# Designing a nanobody against a Helicobacter HMA domain-containing protein

The target is an HMA domain-containing protein from Helicobacter.

Target sequence: MQITLSVEGMKCGKCVDKIEKFVGEIEGVQMIEVNLEHKNVKVEFENPANEAAIREAILDAGFEVL

Starting nanobody, numbered sequentially rather than by an antibody scheme: QVQLQESGGGLVQPGGSLRLSCAASGFSFSDYYMYWVRQAPGEGREWVSVISRYGSFEYYADSVKGRFTIARDNVKNTLYLLMDSLKSDDTAVYYCAAAGGLTKKTDRIDHWGQGTQVTVSS

Co-folded model of the target and the binder:
Amino acid sequence: MQITLSVEGMKCGKCVDKIEKFVGEIEGVQMIEVNLEHKNVKVEFENPANEAAIREAILDAGFEVL
Amino acid sequence: QVQLQESGGGLVQPGGSLRLSCAASGFSFSDYYMYWVRQAPGEGREWVSVISRYGSFEYYADSVKGRFTIARDNVKNTLYLLMDSLKSDDTAVYYCAAAGGLTKKTDRIDHWGQGTQVTVSS
């Protein structure tokens, strides 16, 4: 499964690491690609991971998901 | 030309320790997640560990968790793997690898080293 989420507030590499850490802790997440220029986060995942958990992790990292 | 060169492999007895190093050149080391991936004889490549761009977090495969430690030095452009409590199951070629993002899939890796042999045998 794959999603691409629009994320605001990502301004530097440490912001990227925080998102990748929080999302990467979700069981089932297989790949995360953060693009600062396009303000998006691409996630490949399998069960039990799901979109709601991924959105919550990004919000918990301190960023706005559109 | 991207180059990843591993060193520190060898023959060790069960319960022993080794420290692997990987010297990186030809790319912006601090922009990449760095990985250790191993391949046992006759098997596919197995993801072992990953460390974030600035070393703020690491993940380990369950099979090595608590025994292996990944580290990086972004000043020296060097990746490390400290292996403790080695078992025969750890016998493999260990590859240093790099990718622009966090992945547990080896087909998403951008750059591969040539590998260093680790053999755990009594």

Every structure and effect described here comes from a computational prediction, not a measurement.

## Round 1: Arg108Phe

Arg108 lies in the binder's CDR3 loop, with unknown contacts because the starting design cannot be placed reliably on the target. How does Arg108Phe change affinity?

The prediction leaves it about unchanged. The binding mode is still uncertain, and the starting design remains the incumbent, our best so far.

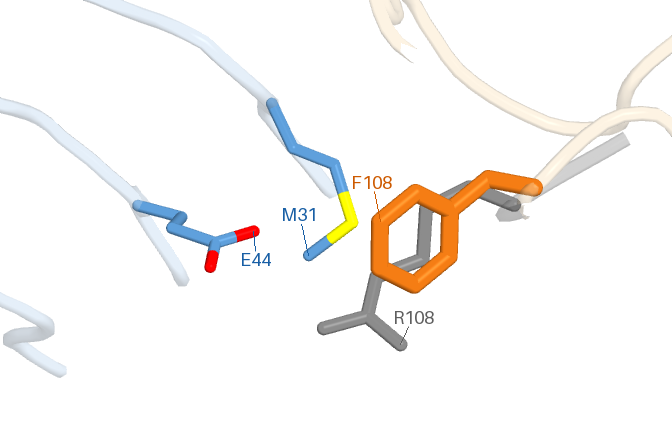
Arg108Phe, with the old side chain in gray, the new one in orange, and target residues Met31 and Glu44 in blue. The close-ups each come from a single predicted structure, whose polar contacts are dashed; a bond that most other predictions lack is treated as absent in the text.

## Round 2: Tyr33Leu

The binder's Tyr33, in CDR1, likewise has no assignable contacts. Does Tyr33Leu improve complementarity with the target?

Yes, predicted binding improves, and this becomes the incumbent. The nanobody now adopts a defined position, with Leu33 just grazing target Glu20. So light a contact hardly explains the gain, though the bulkier tyrosine may have been in the way.

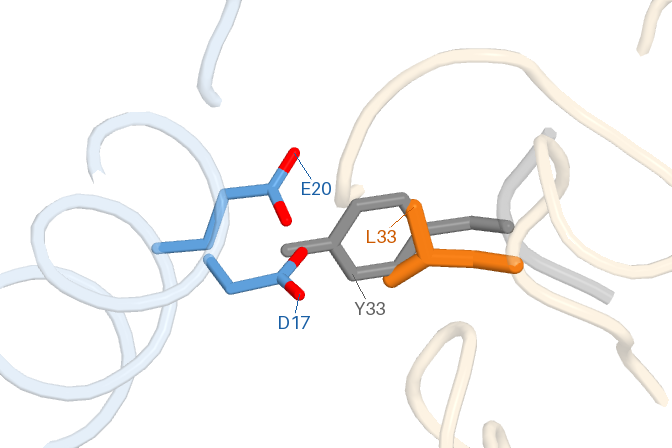
Tyr33Leu with target residues Asp17 and Glu20.

## Round 3: Arg53Glu/Tyr54Ile

In CDR2, Arg53 forms salt bridges with target Asp17 and Glu20, while Tyr54 brushes Asp17. Does Arg53Glu/Tyr54Ile weaken the interaction?

Yes, the modelled interaction weakens, and the binder's placement becomes uncertain again. Repulsion between the new glutamate and the two target acids is a likely cause, although Tyr54Ile may contribute.

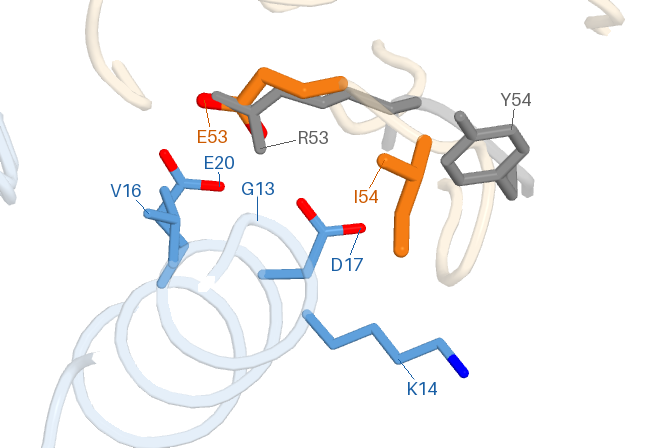
Arg53Glu/Tyr54Ile with target residues including Val16, Asp17 and Glu20.

## Round 4: Tyr54Phe/Arg108Trp

Binder Tyr54 lightly touches target Asp17. Binder Arg108 rests on target Met31 and pairs with Glu44, close to the like charge of Lys42. How does Tyr54Phe/Arg108Trp change affinity?

It probably lowers it, according to the prediction. Phe54 and Trp108 keep the Asp17 and Met31 contacts, but the salt bridge disappears, and binder Tyr59 stops packing against target Gly24 and Glu25. The lost charge pair is a plausible cause, though neither substitution is isolated.

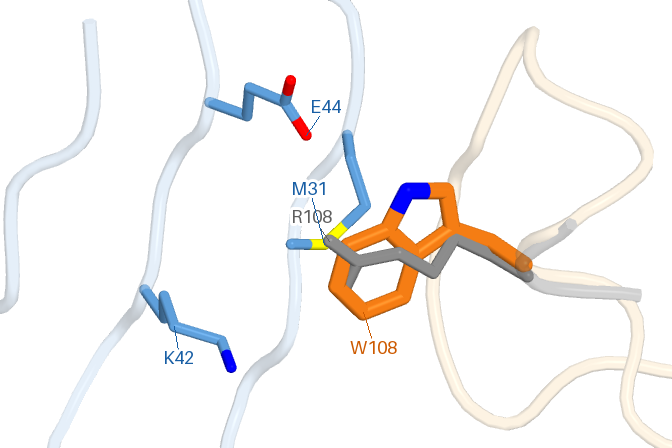
Arg108Trp with target residues Met31, Lys42 and Glu44.

## Round 5: Lys104Arg/Lys105Arg

In CDR3, Lys104 shares a backbone-to-backbone hydrogen bond with target Gln30, and Lys105 forms a salt bridge with target Glu44. Does Lys104Arg/Lys105Arg improve the fit?

Yes, computed binding improves, and both substitutions join the incumbent. The earlier bonds persist, while Arg104 adds hydrogen bonds to the target backbone at Gly24 and Val29, and Arg105 lies against Gln30. Elsewhere, the backbone of binder Leu102 gains a bond to target Glu20, and binder Thr103 loses its packing against target Met31.

Arginine keeps lysine's charge while offering longer reach and more hydrogen bond donors, which may explain the pair's benefit.

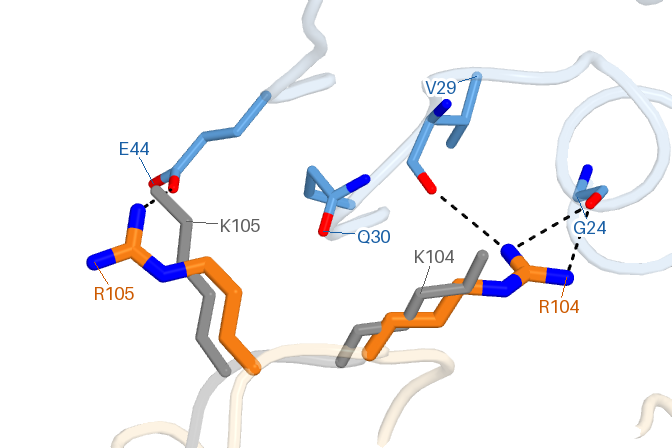
Lys104Arg/Lys105Arg with target residues Gly24, Val29, Gln30 and Glu44.

## Round 6: Arg105Thr

The binder's Arg105 now leans on target Gln30 and pairs with Glu44. Does Arg105Thr weaken the interaction?

Yes, it is predicted to. Threonine makes only glancing contact with Gln30 and, being short and neutral, cannot replace the salt bridge. That probably accounts for the decline.

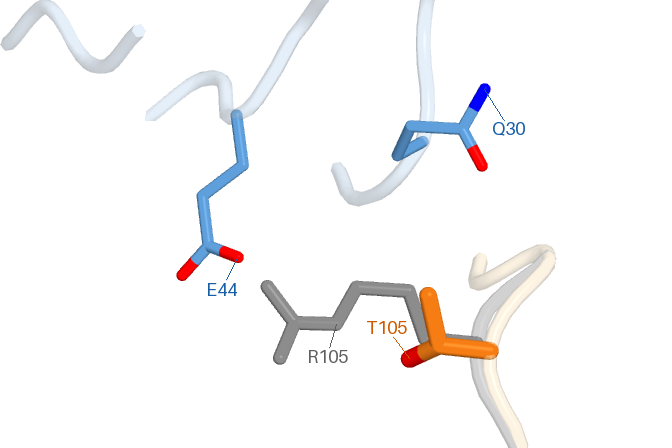
Arg105Thr with target residues Gln30 and Glu44.

## Round 7: Arg105Tyr

The incumbent still has Arg105 against target Gln30 and Glu44. How does Arg105Tyr change affinity?

Predicted affinity falls. The ring lies against target Gln30, Met31 and Glu44, but the salt bridge goes, as do hydrogen bonds from binder Leu102, Thr103 and Arg104 to target Glu20, Gln30 and Gly24, respectively. Together with the threonine result, this suggests that charge matters more here than bulk.

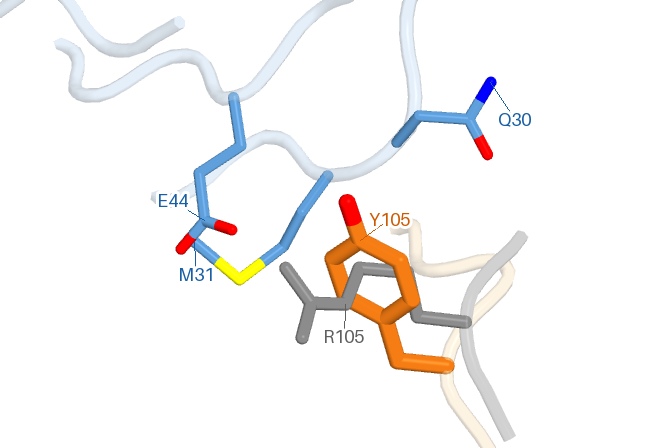
Arg105Tyr with target residues Gln30, Met31 and Glu44.

## Round 8: Leu102Ile/Arg108Ser

Leu102 in CDR3 nestles against target Glu20 and Ile32 and bonds to both through its backbone. Binder Arg108 engages target Met31 and Glu44. Does Leu102Ile/Arg108Ser improve complementarity?

No, modelled binding becomes far worse. Ile102 keeps the packing and the Ile32 bond but loses the bond to Glu20. Ser108 scarcely reaches Met31 and forms no salt bridge. The bonds from binder Thr103 to target Gln30 and binder Arg104 to target Gly24 also vanish. Isoleucine's branching near the backbone, the missing charge, or both may unsettle the loop.

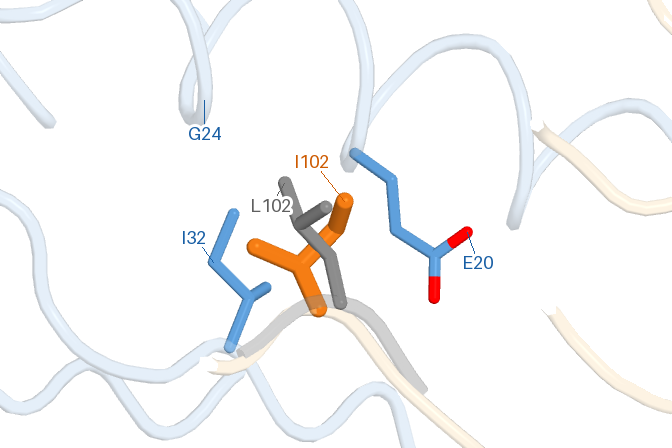
Leu102Ile with target residues Glu20, Gly24 and Ile32.

## Round 9: Phe57Trp

Phe57 in CDR2 rests on Glu20 and Lys21 in a target helix. Does Phe57Trp weaken the interaction?

Yes, the predicted interaction weakens sharply. Tryptophan retains both contacts and even adds a hydrogen bond to the backbone of target Asp17, so the contacts do not explain the loss. The larger ring may be harder to accommodate.

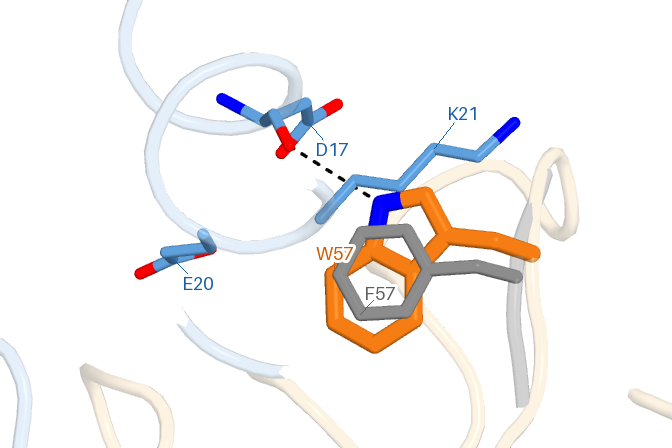
Phe57Trp with target residues Asp17, Glu20 and Lys21.

## Round 10: Tyr59His

Tyr59 in CDR2 covers target Gly24 and Glu25 and hydrogen bonds to the backbone of Lys21 and Glu25. How does Tyr59His change affinity?

It is expected to lower it. Histidine keeps only the packing against Glu25, and the bonds from binder Leu102 to target Glu20 and binder Arg104 to target Gly24 are lost too. The smaller ring probably cannot match the reach of tyrosine and its hydroxyl.

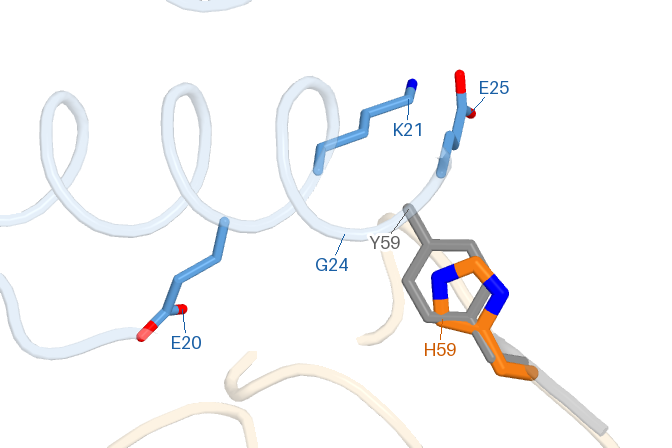
Tyr59His with target residues Glu20, Lys21, Gly24 and Glu25.

## Round 11: Leu102Phe

Binder Leu102 meets target Glu20 and Ile32 with both side chain and backbone. Does Leu102Phe improve the fit at the interface?

Yes, predicted binding improves, making this the new incumbent. Phenylalanine preserves those contacts and also reaches target Gly24. Because glycine has no side chain, it plausibly leaves a hollow on the helix that the ring can fill.

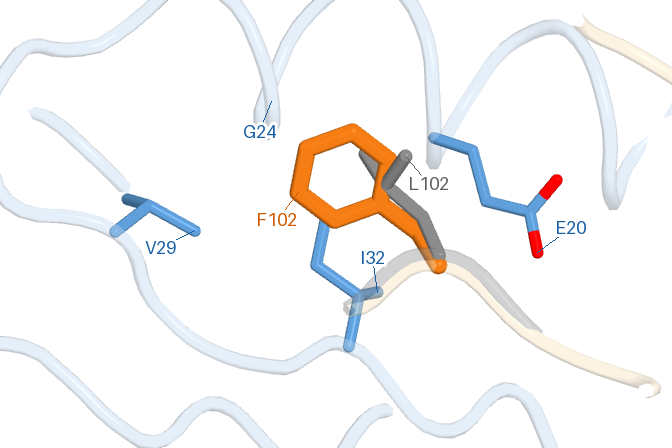
Leu102Phe with target residues Glu20, Gly24, Val29 and Ile32.

## Round 12: Leu33Ala

Leu33 in CDR1 makes only faint contact with target Glu20. Does Leu33Ala weaken the interaction?

Yes, the computed interaction is far weaker, and no reliable binding mode remains. The faint contact does not account for this. Since both tyrosine and alanine fare worse, a medium-sized hydrophobic side chain may be what supports the neighbouring loops.

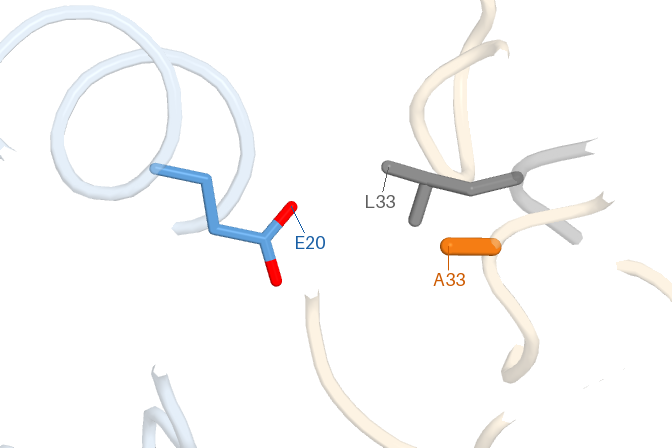
Leu33Ala with target residue Glu20.

## Round 13: Ser52Gly

Ser52 in CDR2 has no consistent contact with the target. How does Ser52Gly change affinity?

Predicted affinity stays about the same, so the incumbent keeps serine. Gly52 skims target Asp17, which also gains packing from binder Tyr54 and a hydrogen bond from binder Ser56. Binder Leu33 settles against target Glu20. These additions bring no clear benefit, perhaps because glycine's flexibility offsets them.

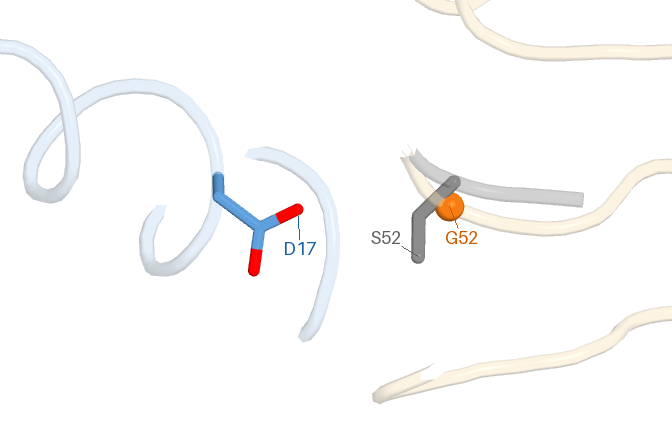
Ser52Gly with target residue Asp17.

## Round 14: Phe57Lys

Binder Phe57 lies across target Glu20 and Lys21. Does Phe57Lys improve complementarity?

No, predicted binding worsens greatly, and the nanobody can no longer be placed with confidence. Despite the nearby acids, this spot may need a flat ring against the carbon stems of the target's side chains. Lys21 could also repel the new charge.

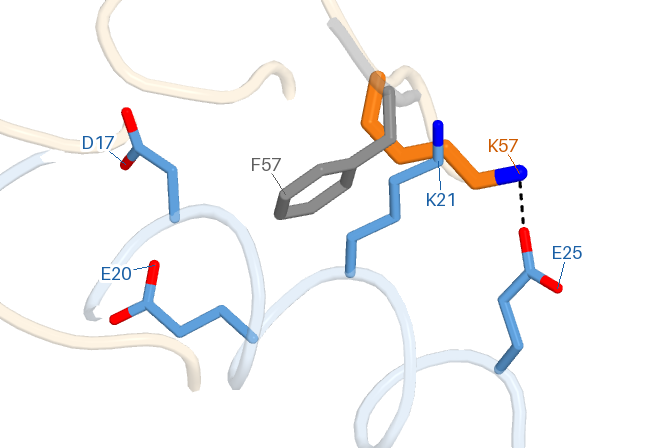
Phe57Lys with target residues Asp17, Glu20, Lys21 and Glu25.

## Round 15: Phe57Gln

The incumbent retains Phe57 against target Glu20 and Lys21. Does Phe57Gln, a neutral polar replacement, weaken the interaction?

Yes, the modelled interaction is much weaker, again without a dependable placement. Glutamine is uncharged, so loss of the ring is a better shared explanation for this result and the lysine one than repulsion.

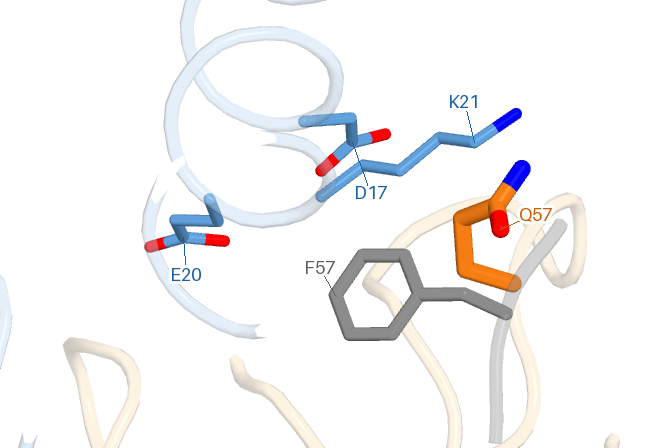
Phe57Gln with target residues Asp17, Glu20 and Lys21.

## Round 16: Arg53Lys/Phe57Trp

Binder Arg53 bridges to target Asp17 and Glu20, while binder Phe57 sits on target Glu20 and Lys21. How does Arg53Lys/Phe57Trp change affinity?

Computed affinity drops steeply. Lys53 keeps the charge but holds no lasting contact. Trp57 retains the packing and hydrogen bonds to the backbone and side chain of Asp17, which also gains a bond from binder Ser56. Phe57Trp alone is already very costly in round 9, so the price of the lost salt bridges is unclear.

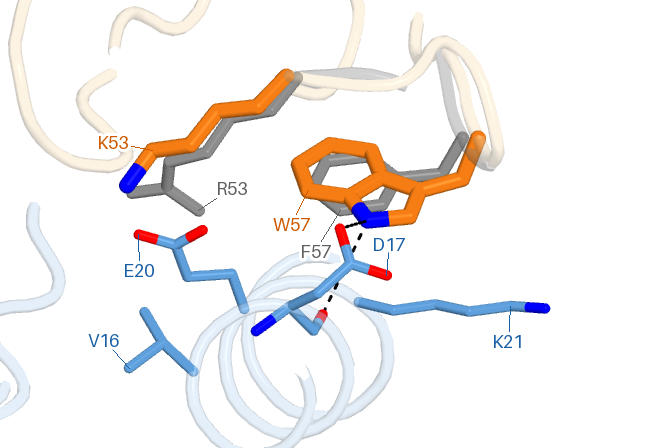
Arg53Lys/Phe57Trp with target residues Val16, Asp17, Glu20 and Lys21.

## The final design: Tyr33Leu/Leu102Phe/Lys104Arg/Lys105Arg

The best design is the incumbent from round 11. It is predicted to bind far better than the starting nanobody, with a confidently modelled interface.

Final sequence: QVQLQESGGGLVQPGGSLRLSCAASGFSFSDYLMYWVRQAPGEGREWVSVISRYGSFEYYADSVKGRFTIARDNVKNTLYLLMDSLKSDDTAVYYCAAAGGFTRRTDRIDHWGQGTQVTVSS

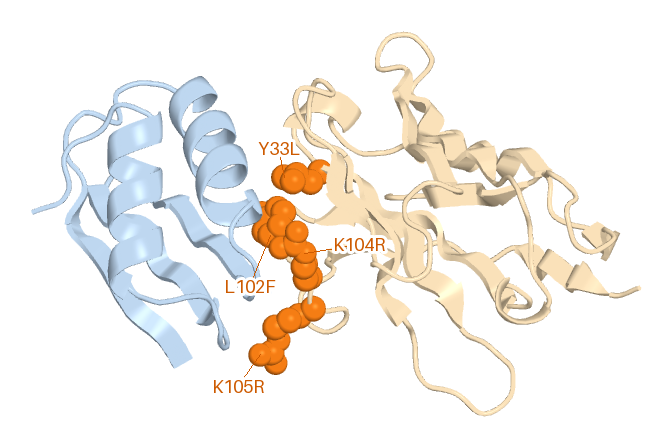
The final complex, with the target in pale blue, the binder in pale orange, and side chains that differ from the start as orange spheres.

## What this target wants from a binder

The predictions favor positive charge facing the target's acids: binder Arg53 against Asp17 and Glu20, and binder Arg105 and Arg108 against Glu44. Once the binding mode is defined, every design replacing one of these arginines fares worse, though only position 105 is then tested alone.

Along the target helix, they favor well-fitted aromatic rings: binder Phe57 over Glu20 and Lys21, Tyr59 over Gly24 and Glu25, and Phe102 between the helix and Ile32. Binder residues 102 to 104 also hydrogen bond to the target strand at Gln30 and Ile32, with Arg104 reaching the backbone of Gly24 and Val29. At binder position 33, leucine is preferred despite its minimal contact.

The predictions argue against removing the salt bridges, shortening Tyr59 to histidine, putting tyrosine or alanine at position 33, or making position 57 larger or polar, even when that adds a hydrogen bond.